# Tuning a minibinder against a MarR family regulator

The target is a DNA-binding MarR family transcriptional regulator.

Target sequence: MDDELLWGGVIALHARVEQRLSTALQRQHGLGLSEYRALGHLALATASGLRMQELAAQVGLNQSSTTRLAARLIAAGFAFRDLCPDDKRGVYTVITDAGRTRHAEARGTYGDTLGAALADAAADPELGIFATALRTSLLKDAGPPSPASSPTAPQAAGS

Starting binder sequence: MTREEAIERAARYHRVSERDLLRMLERMGGGFSEAEAREIIAEARRRVAGYPERYQERLVREAAQ

The predicted pose of the binder on its target:
């Protein structure tokens, strides 16, 4: 029973924040929330692009929805489709310079809106407990020790 | 891929910068030198400049398919 109340609150908080983000991006940049997030993931993968299955996993959409999302990005000039002749399994979506620019232009709107939405939620009589709890957990001052990076591993040199 | 196929592909992406078109052509494995790829892109742009605007828009839509 407590788990259902907890999860219901998380769902309500998430829905409130997502609607605010979607509205702000559309109004100020003519850009969908999923489009913004997809461009972010594509920008991080610049050298290789993403296969459709990878993009779908990153944006949390099914394959048909991701295909339509990629088509919208391509039609807008924000991405191109790459067909590797020797890899018949792989159709890659690769971000363009225009796509990088649109994402960068929208990033301030995204960050400001998210911060405002979380602040408003923290003041809300029903959502405040969930918003405050998430911020408290994320604001832990010390990172936990990393057991996977113990000194017995010779690969700890990185870089 | 043939030179003509590369020109047609570049024409479908006529709203994309030359730098990104060079990346696209390299990834497609046509074996074009950078100089050849630039000539391909220039030819694609010359062709598109001669098309009606409605056809230019159709090319972009077809690239998204």
């Amino acid at each position: 029973m407590d788990d259902e109340l907890l999860w219901g609150g998380v769902i309500a908080l998430h829905a409130r924040v997502e609607q605010r983000l979607s509205t702000a991006l559309q109004r100020q940049h003519g850009l969908g929330l999923s489009e913004y997030r997809a461009l972010g993931h594509l920008a991080l993968a610049t050298a290789s692009g993403l296969r459709m299955q990878e993009l779908a996993a990153q944006v949390g959409l099914n394959q048909s929805s991701t295909t339509r999302l990629a088509a919208r990005l391509i039609a807008a000039g924000f991405a191109f489709r790459d067909l590797c002749p020797d890899d018949k399994r792989g159709v890659y979506t690769v971000i363009t310079d225009a796509g990088r620019t649109r994402h960068a232009e929208a990033r301030g709107t995204y960050g400001d809106t998210l911060g405002a939405a979380l602040a408003d939620a923290a003041a809300d009589p029903e959502l405040g407990i969930f918003a405050t709890a998430l911020r408290t957990s994320l604001l832990k001052d010390a990172g936990p020790p990393s057991p996977a990076s113990s000194p017995t591993a010779p690969q700890a040199a990185g870089s | 891929m043939t030179r003509e196929e590369a020109i047609e592909r570049a024409a479908r992406y006529h709203r994309v910068s030359e730098r990104d078109l060079l990346r696209m052509l390299e990834r497609m494995g046509g074996g074009f030198s950078e100089a050849e790829a630039r000539e391909i892109i220039a030819e694609a742009r010359r062709r598109v400049a001669g098309y009606p605007e409605r056809y230019q828009e159709r090319l972009v839509r077809e690239a998204a398919q």

All structures and effects on binding here are a prediction model's presumably reasonable guesses, not measurements.

## Around target F80 and R81

The first design makes the substitution R27H in helix 2 of the starting binder, our initial reference. R27 hydrogen-bonds to the backbone of target A47 and S48, rests against F80, D82 and V94, and forms a salt bridge with D82. The change is predicted to be harmless, but only an improvement replaces the reference. Histidine keeps the bond to A47 and lies against S48 and F80, which may offset the lost salt bridge.

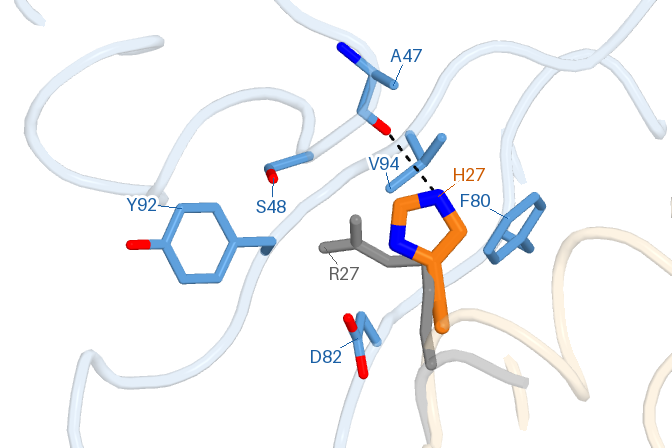
R27H is shown with the old side chain in gray, the new one in orange, and target A47, S48, F80 and D82 in blue. Only one of the repeated predictions is pictured each time, with dashes for its possible hydrogen bonds; the description keeps to bonds found in a majority of the models.

Next comes Y13E, at a binder loop tyrosine that sits against target I74 and F80 and hydrogen-bonds to the R81 backbone. Predicted affinity is far lower. No reliable bound arrangement emerges, probably because a carboxylate is a poor replacement for a ring on this hydrophobic patch.

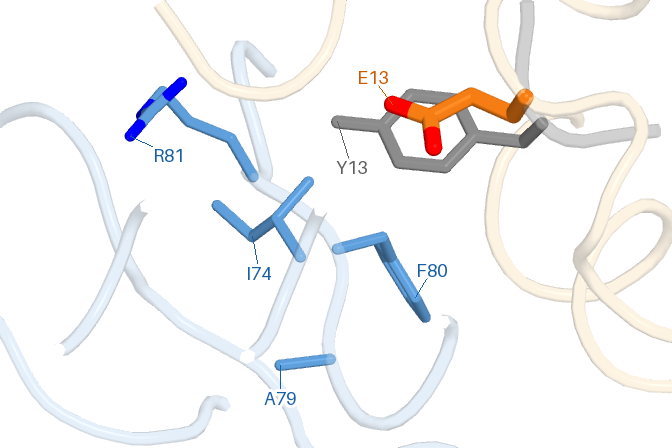
Y13E is shown beside target I74, A79, F80 and R81.

The third design combines R27S, R54E and V60L. Binder R27 holds the salt bridge to target D82, while in helix 4, R54 has no lasting contact and V60 touches target A75. Predicted binding is about unchanged, so the reference stays. Serine hydrogen-bonds to D82 but gives up arginine's other contacts, and leucine still meets A75. Losses and gains may be cancelling.

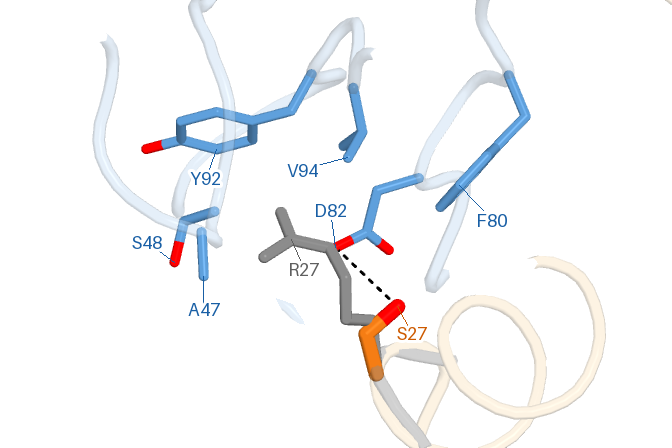
R27S is shown near target A47, S48, F80, D82 and V94.

Y13I puts a branched aliphatic side chain where tyrosine meets target I74, F80 and R81. This is predicted to impair binding severely, and the binder's placement becomes uncertain. Hydrophobicity alone seems insufficient: the site may need a flat ring, a hydrogen-bond donor, or both.

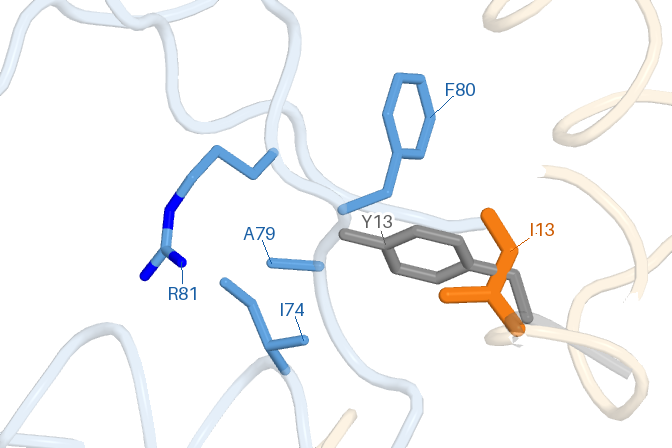
Y13I is overlaid on the earlier design's pose, with target I74, A79, F80 and R81.

R9E reverses a charge in binder helix 1, where arginine only grazes target R81 and L83. The substitution is predicted to be very harmful, leaving no well-defined complex. Such light contacts do not explain the loss, though glutamate might be repelled by target R81.

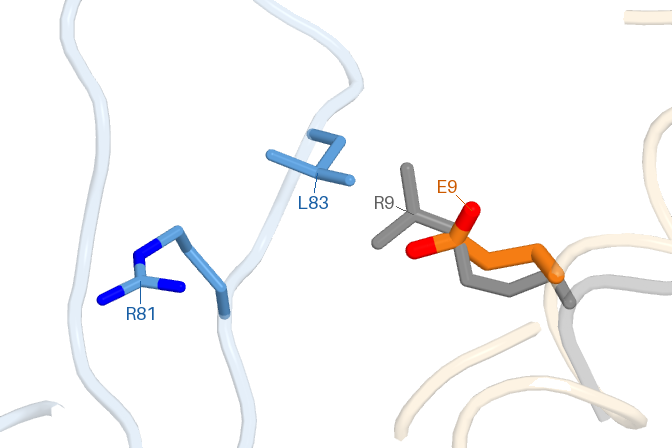
R9E is shown with target R81 and L83.

In helix 4, A64M enlarges an alanine that nestles against target A71 and I74 while its backbone hydrogen-bonds to R81. Predicted affinity is lower, and the bound position is unclear. There may be too little room for methionine.

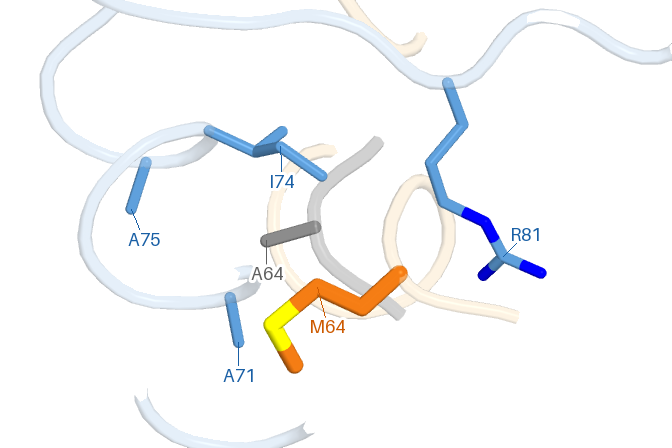
A64M is shown among target A71, I74, A75 and R81.

R27K preserves the positive charge of the arginine that pairs with target D82 and bonds to the A47 and S48 backbone. Predicted affinity falls sharply, with no dependable pose to inspect. Charge is apparently not enough, perhaps because lysine lacks the flat hydrogen-bonding group found in both arginine and histidine.

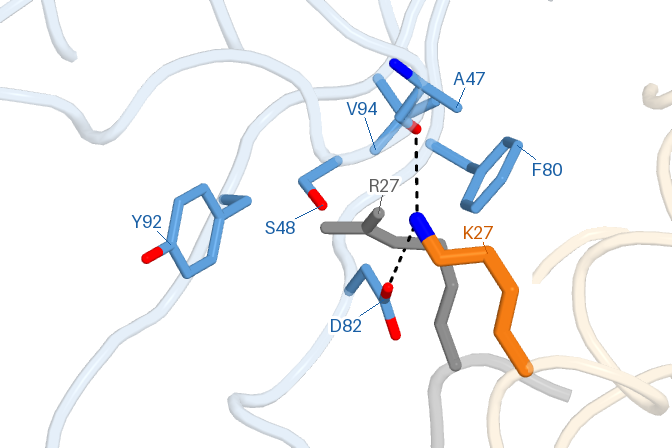
R27K is shown with target A47, S48, F80, D82 and V94.

R27S now appears alone, shortening the side chain that spans target A47, S48, F80, D82 and V94. It is predicted to be strongly harmful, and the binder cannot be placed with confidence. Serine probably covers too little of this surface. Its earlier companions, R54E and V60L, therefore seem to compensate, singly or together, although their contacts do not show how.

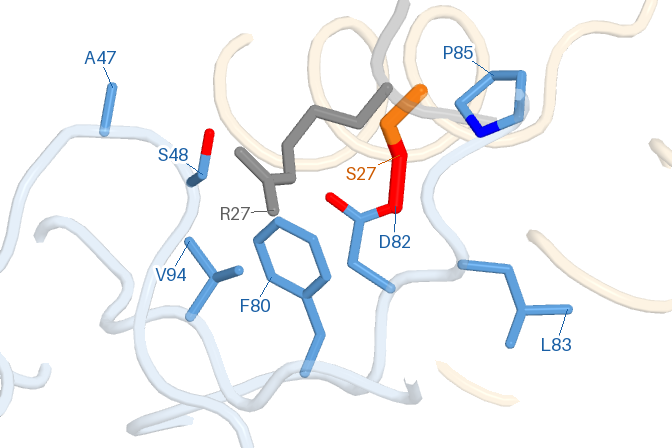
R27S is shown near target A47, S48, F80, D82, L83 and V94.

Y13H offers a smaller ring in place of the tyrosine that contacts target I74, F80 and R81. Predicted affinity holds about level, and the starting binder remains the reference. Histidine leans on F80 and R81 and keeps the bond to the R81 backbone, while binder V60 picks up target I74. Unlike glutamate and isoleucine, histidine supplies both a ring and a donor, which likely explains the tolerance.

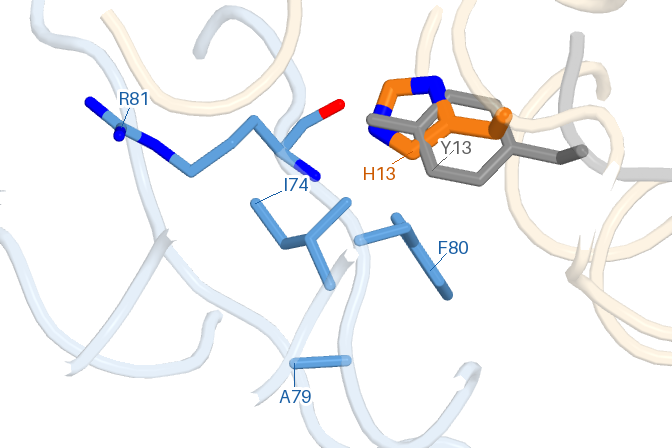
Y13H is shown beside target I74, A79, F80 and R81.

## Binder helix 4 and the surface near target I74

R58Q removes a positive charge from helix 4, at a residue with no persistent target contact. It is predicted to be helpful, and this design becomes the reference. Glutamine makes no stable contact either, so the interface offers no direct explanation. An effect on the binder's helix or overall charge is possible.

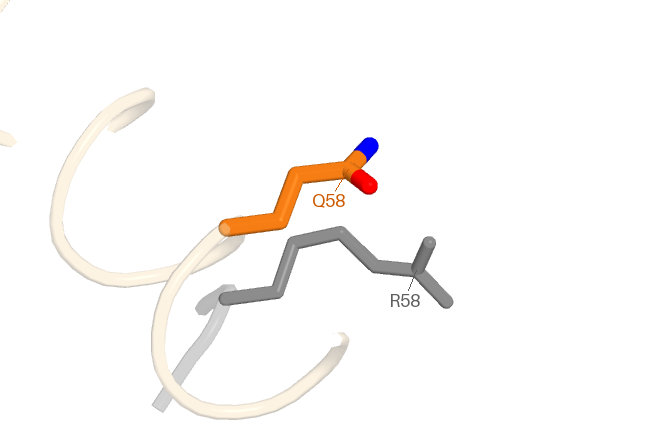
R58Q is shown with no target residue close enough to draw.

On that background, Y13F, R27K and A63D arrive together. Binder Y13 engages target I74, F80 and R81, binder R27 pairs with target D82, and binder A63 just brushes target I74 and R81. The trio is predicted to impair binding greatly and yields no trustworthy pose. R27K, damaging alone earlier, could be sufficient cause, so this says little about removing the tyrosine hydroxyl or adding aspartate.

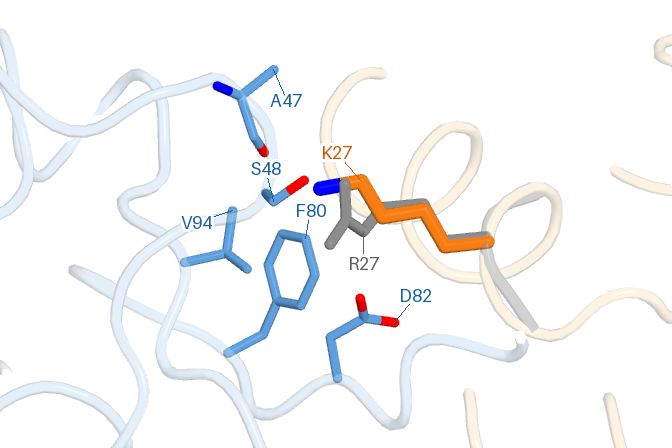
R27K is overlaid on the earlier design's pose, with target A47, S48, F80, D82 and V94.

R15M replaces a binder loop arginine that hydrogen-bonds to the backbone of target A75. Predicted affinity is higher, and R15M joins R58Q in the reference. Methionine trades that bond for packing against target I74. Covering a nonpolar side chain is plausibly worth more here than a hydrogen bond for which water competes.

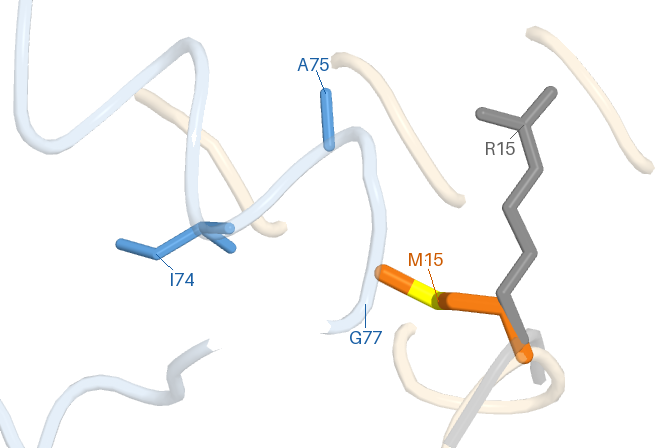
R15M is shown with target I74, A75 and G77.

## From target T96 and D97 back to F80

The next design carries V16L, R27H and Y55E. Binder V16 touches target T96, binder R27 contacts target A47, S48, F80 and D82, and binder Y55 has no regular partner on the target. Together the substitutions are predicted to improve binding, and all three enter the reference.

The longer leucine reaches target G77 as well as T96. Histidine fits against target F80, D82 and V94, hydrogen-bonding to D82 and the A47 backbone, while binder E55 finds no steady partner. Nearby, binder D20 gains a bond to the target A98 backbone, and binder R23 exchanges its bond to the target I95 backbone for a salt bridge with D97. A better fit of the loop and helix 2 may be responsible, but no single substitution can take the credit.

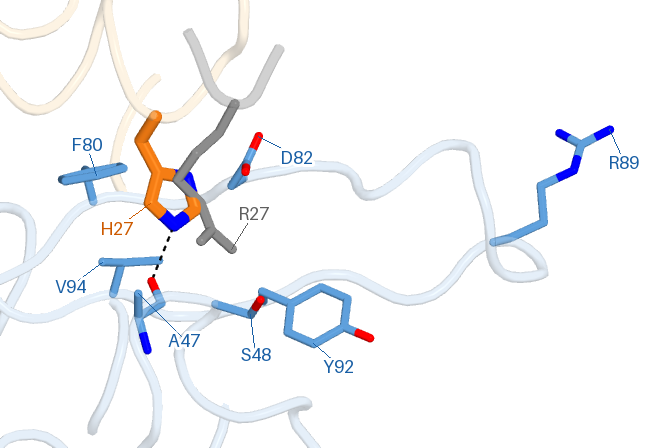
R27H is shown among target A47, S48, F80, D82 and V94.

D20N, R23E and A63I follow as a set. Binder D20 lies against target T96 and D97 and bonds to the D97 and A98 backbone, despite the nearby like charge. Binder R23 pairs with target D97 close to the positive R100, and binder A63 skims target I74 and R81. Predicted affinity is much lower, with no convincing bound geometry. Turning the D97 salt bridge into a repulsion is a plausible cause, though either other substitution could contribute.

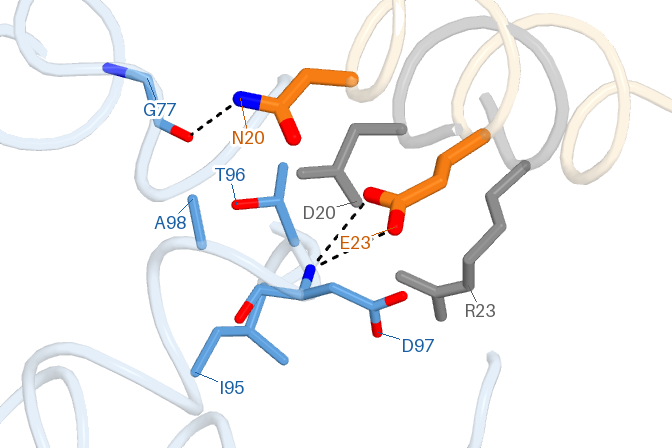
D20N and R23E are shown with target G77, I95, T96, D97 and A98.

A63Y introduces a large ring where alanine makes only glancing contact with target I74 and R81. The prediction is for badly impaired binding, without a settled pose. Tyrosine may crowd the interface or disturb the binder's own packing, so a light contact need not mean spare room.

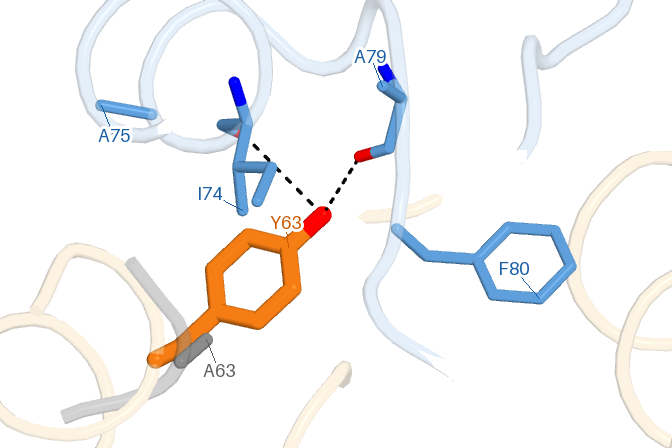
A63Y is shown beside target I74, A75, A79 and F80.

Another design joins R9K, L16F and M24V. In the current reference, binder R9 hydrogen-bonds to the target R81 backbone, binder L16 covers target G77 and T96, and binder M24 rests on target F80. The combination is predicted to be very harmful. Lysine loses the hydrogen bond and scarcely reaches R81, phenylalanine adds F80 to leucine's contacts, and valine still touches F80. The lost bond, crowding by phenylalanine, or valine's shorter reach and poorer helix propensity could each matter.

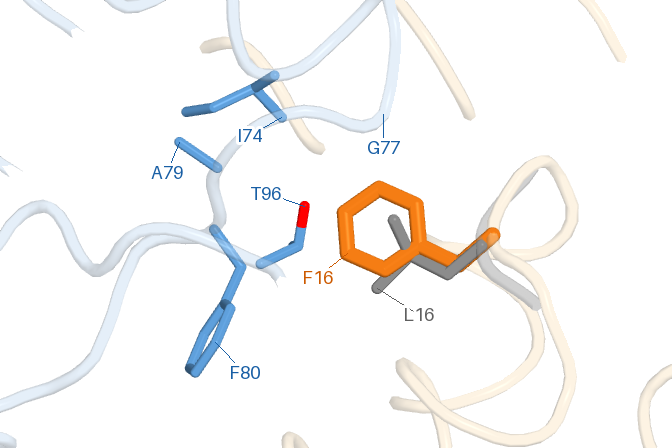
L16F is shown with target I74, G77, A79, F80 and T96.

## The whole interface

The best design carries R15M, V16L, R27H, Y55E and R58Q. Its interface is confidently modelled, and its predicted affinity is far higher than the starting binder's.

Final sequence: MTREEAIERAARYHMLSERDLLRMLEHMGGGFSEAEAREIIAEARRRVAGYPEREQEQLVREAAQ

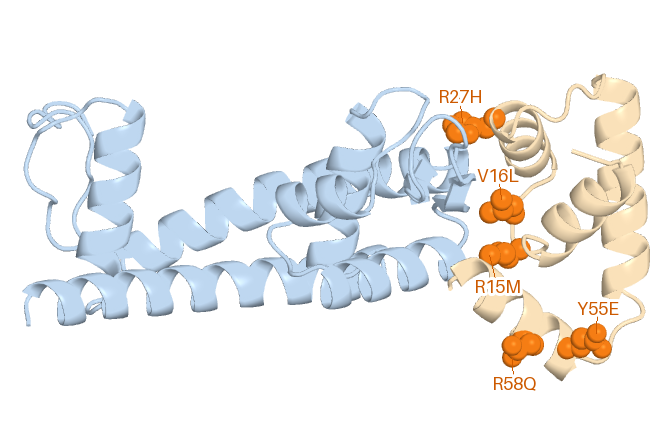
The final complex is shown with the target in pale blue, the binder in pale orange, and side chains that differ from the start as orange spheres.

The predictions favor a binder that covers target I74 and F80, using a ring that can donate a hydrogen bond at position 13 and methionine at 15, alongside M24. Binder V60 and a small residue at 64 extend this packing to target A75 and A71. Binder R9, Y13, A64 and Q65 hydrogen-bond to target R81.

Near target D82, the predictions prefer histidine or arginine at binder position 27. Around target T96 and D97, the favored design uses L16, D20 and R23, although these positions are varied only in combinations. Away from the contacts, glutamine is preferred to arginine at binder position 58.

The predictions argue against glutamate at binder position 9, glutamate or isoleucine at 13, lysine or uncompensated serine at 27, and bulky side chains at 63 or 64.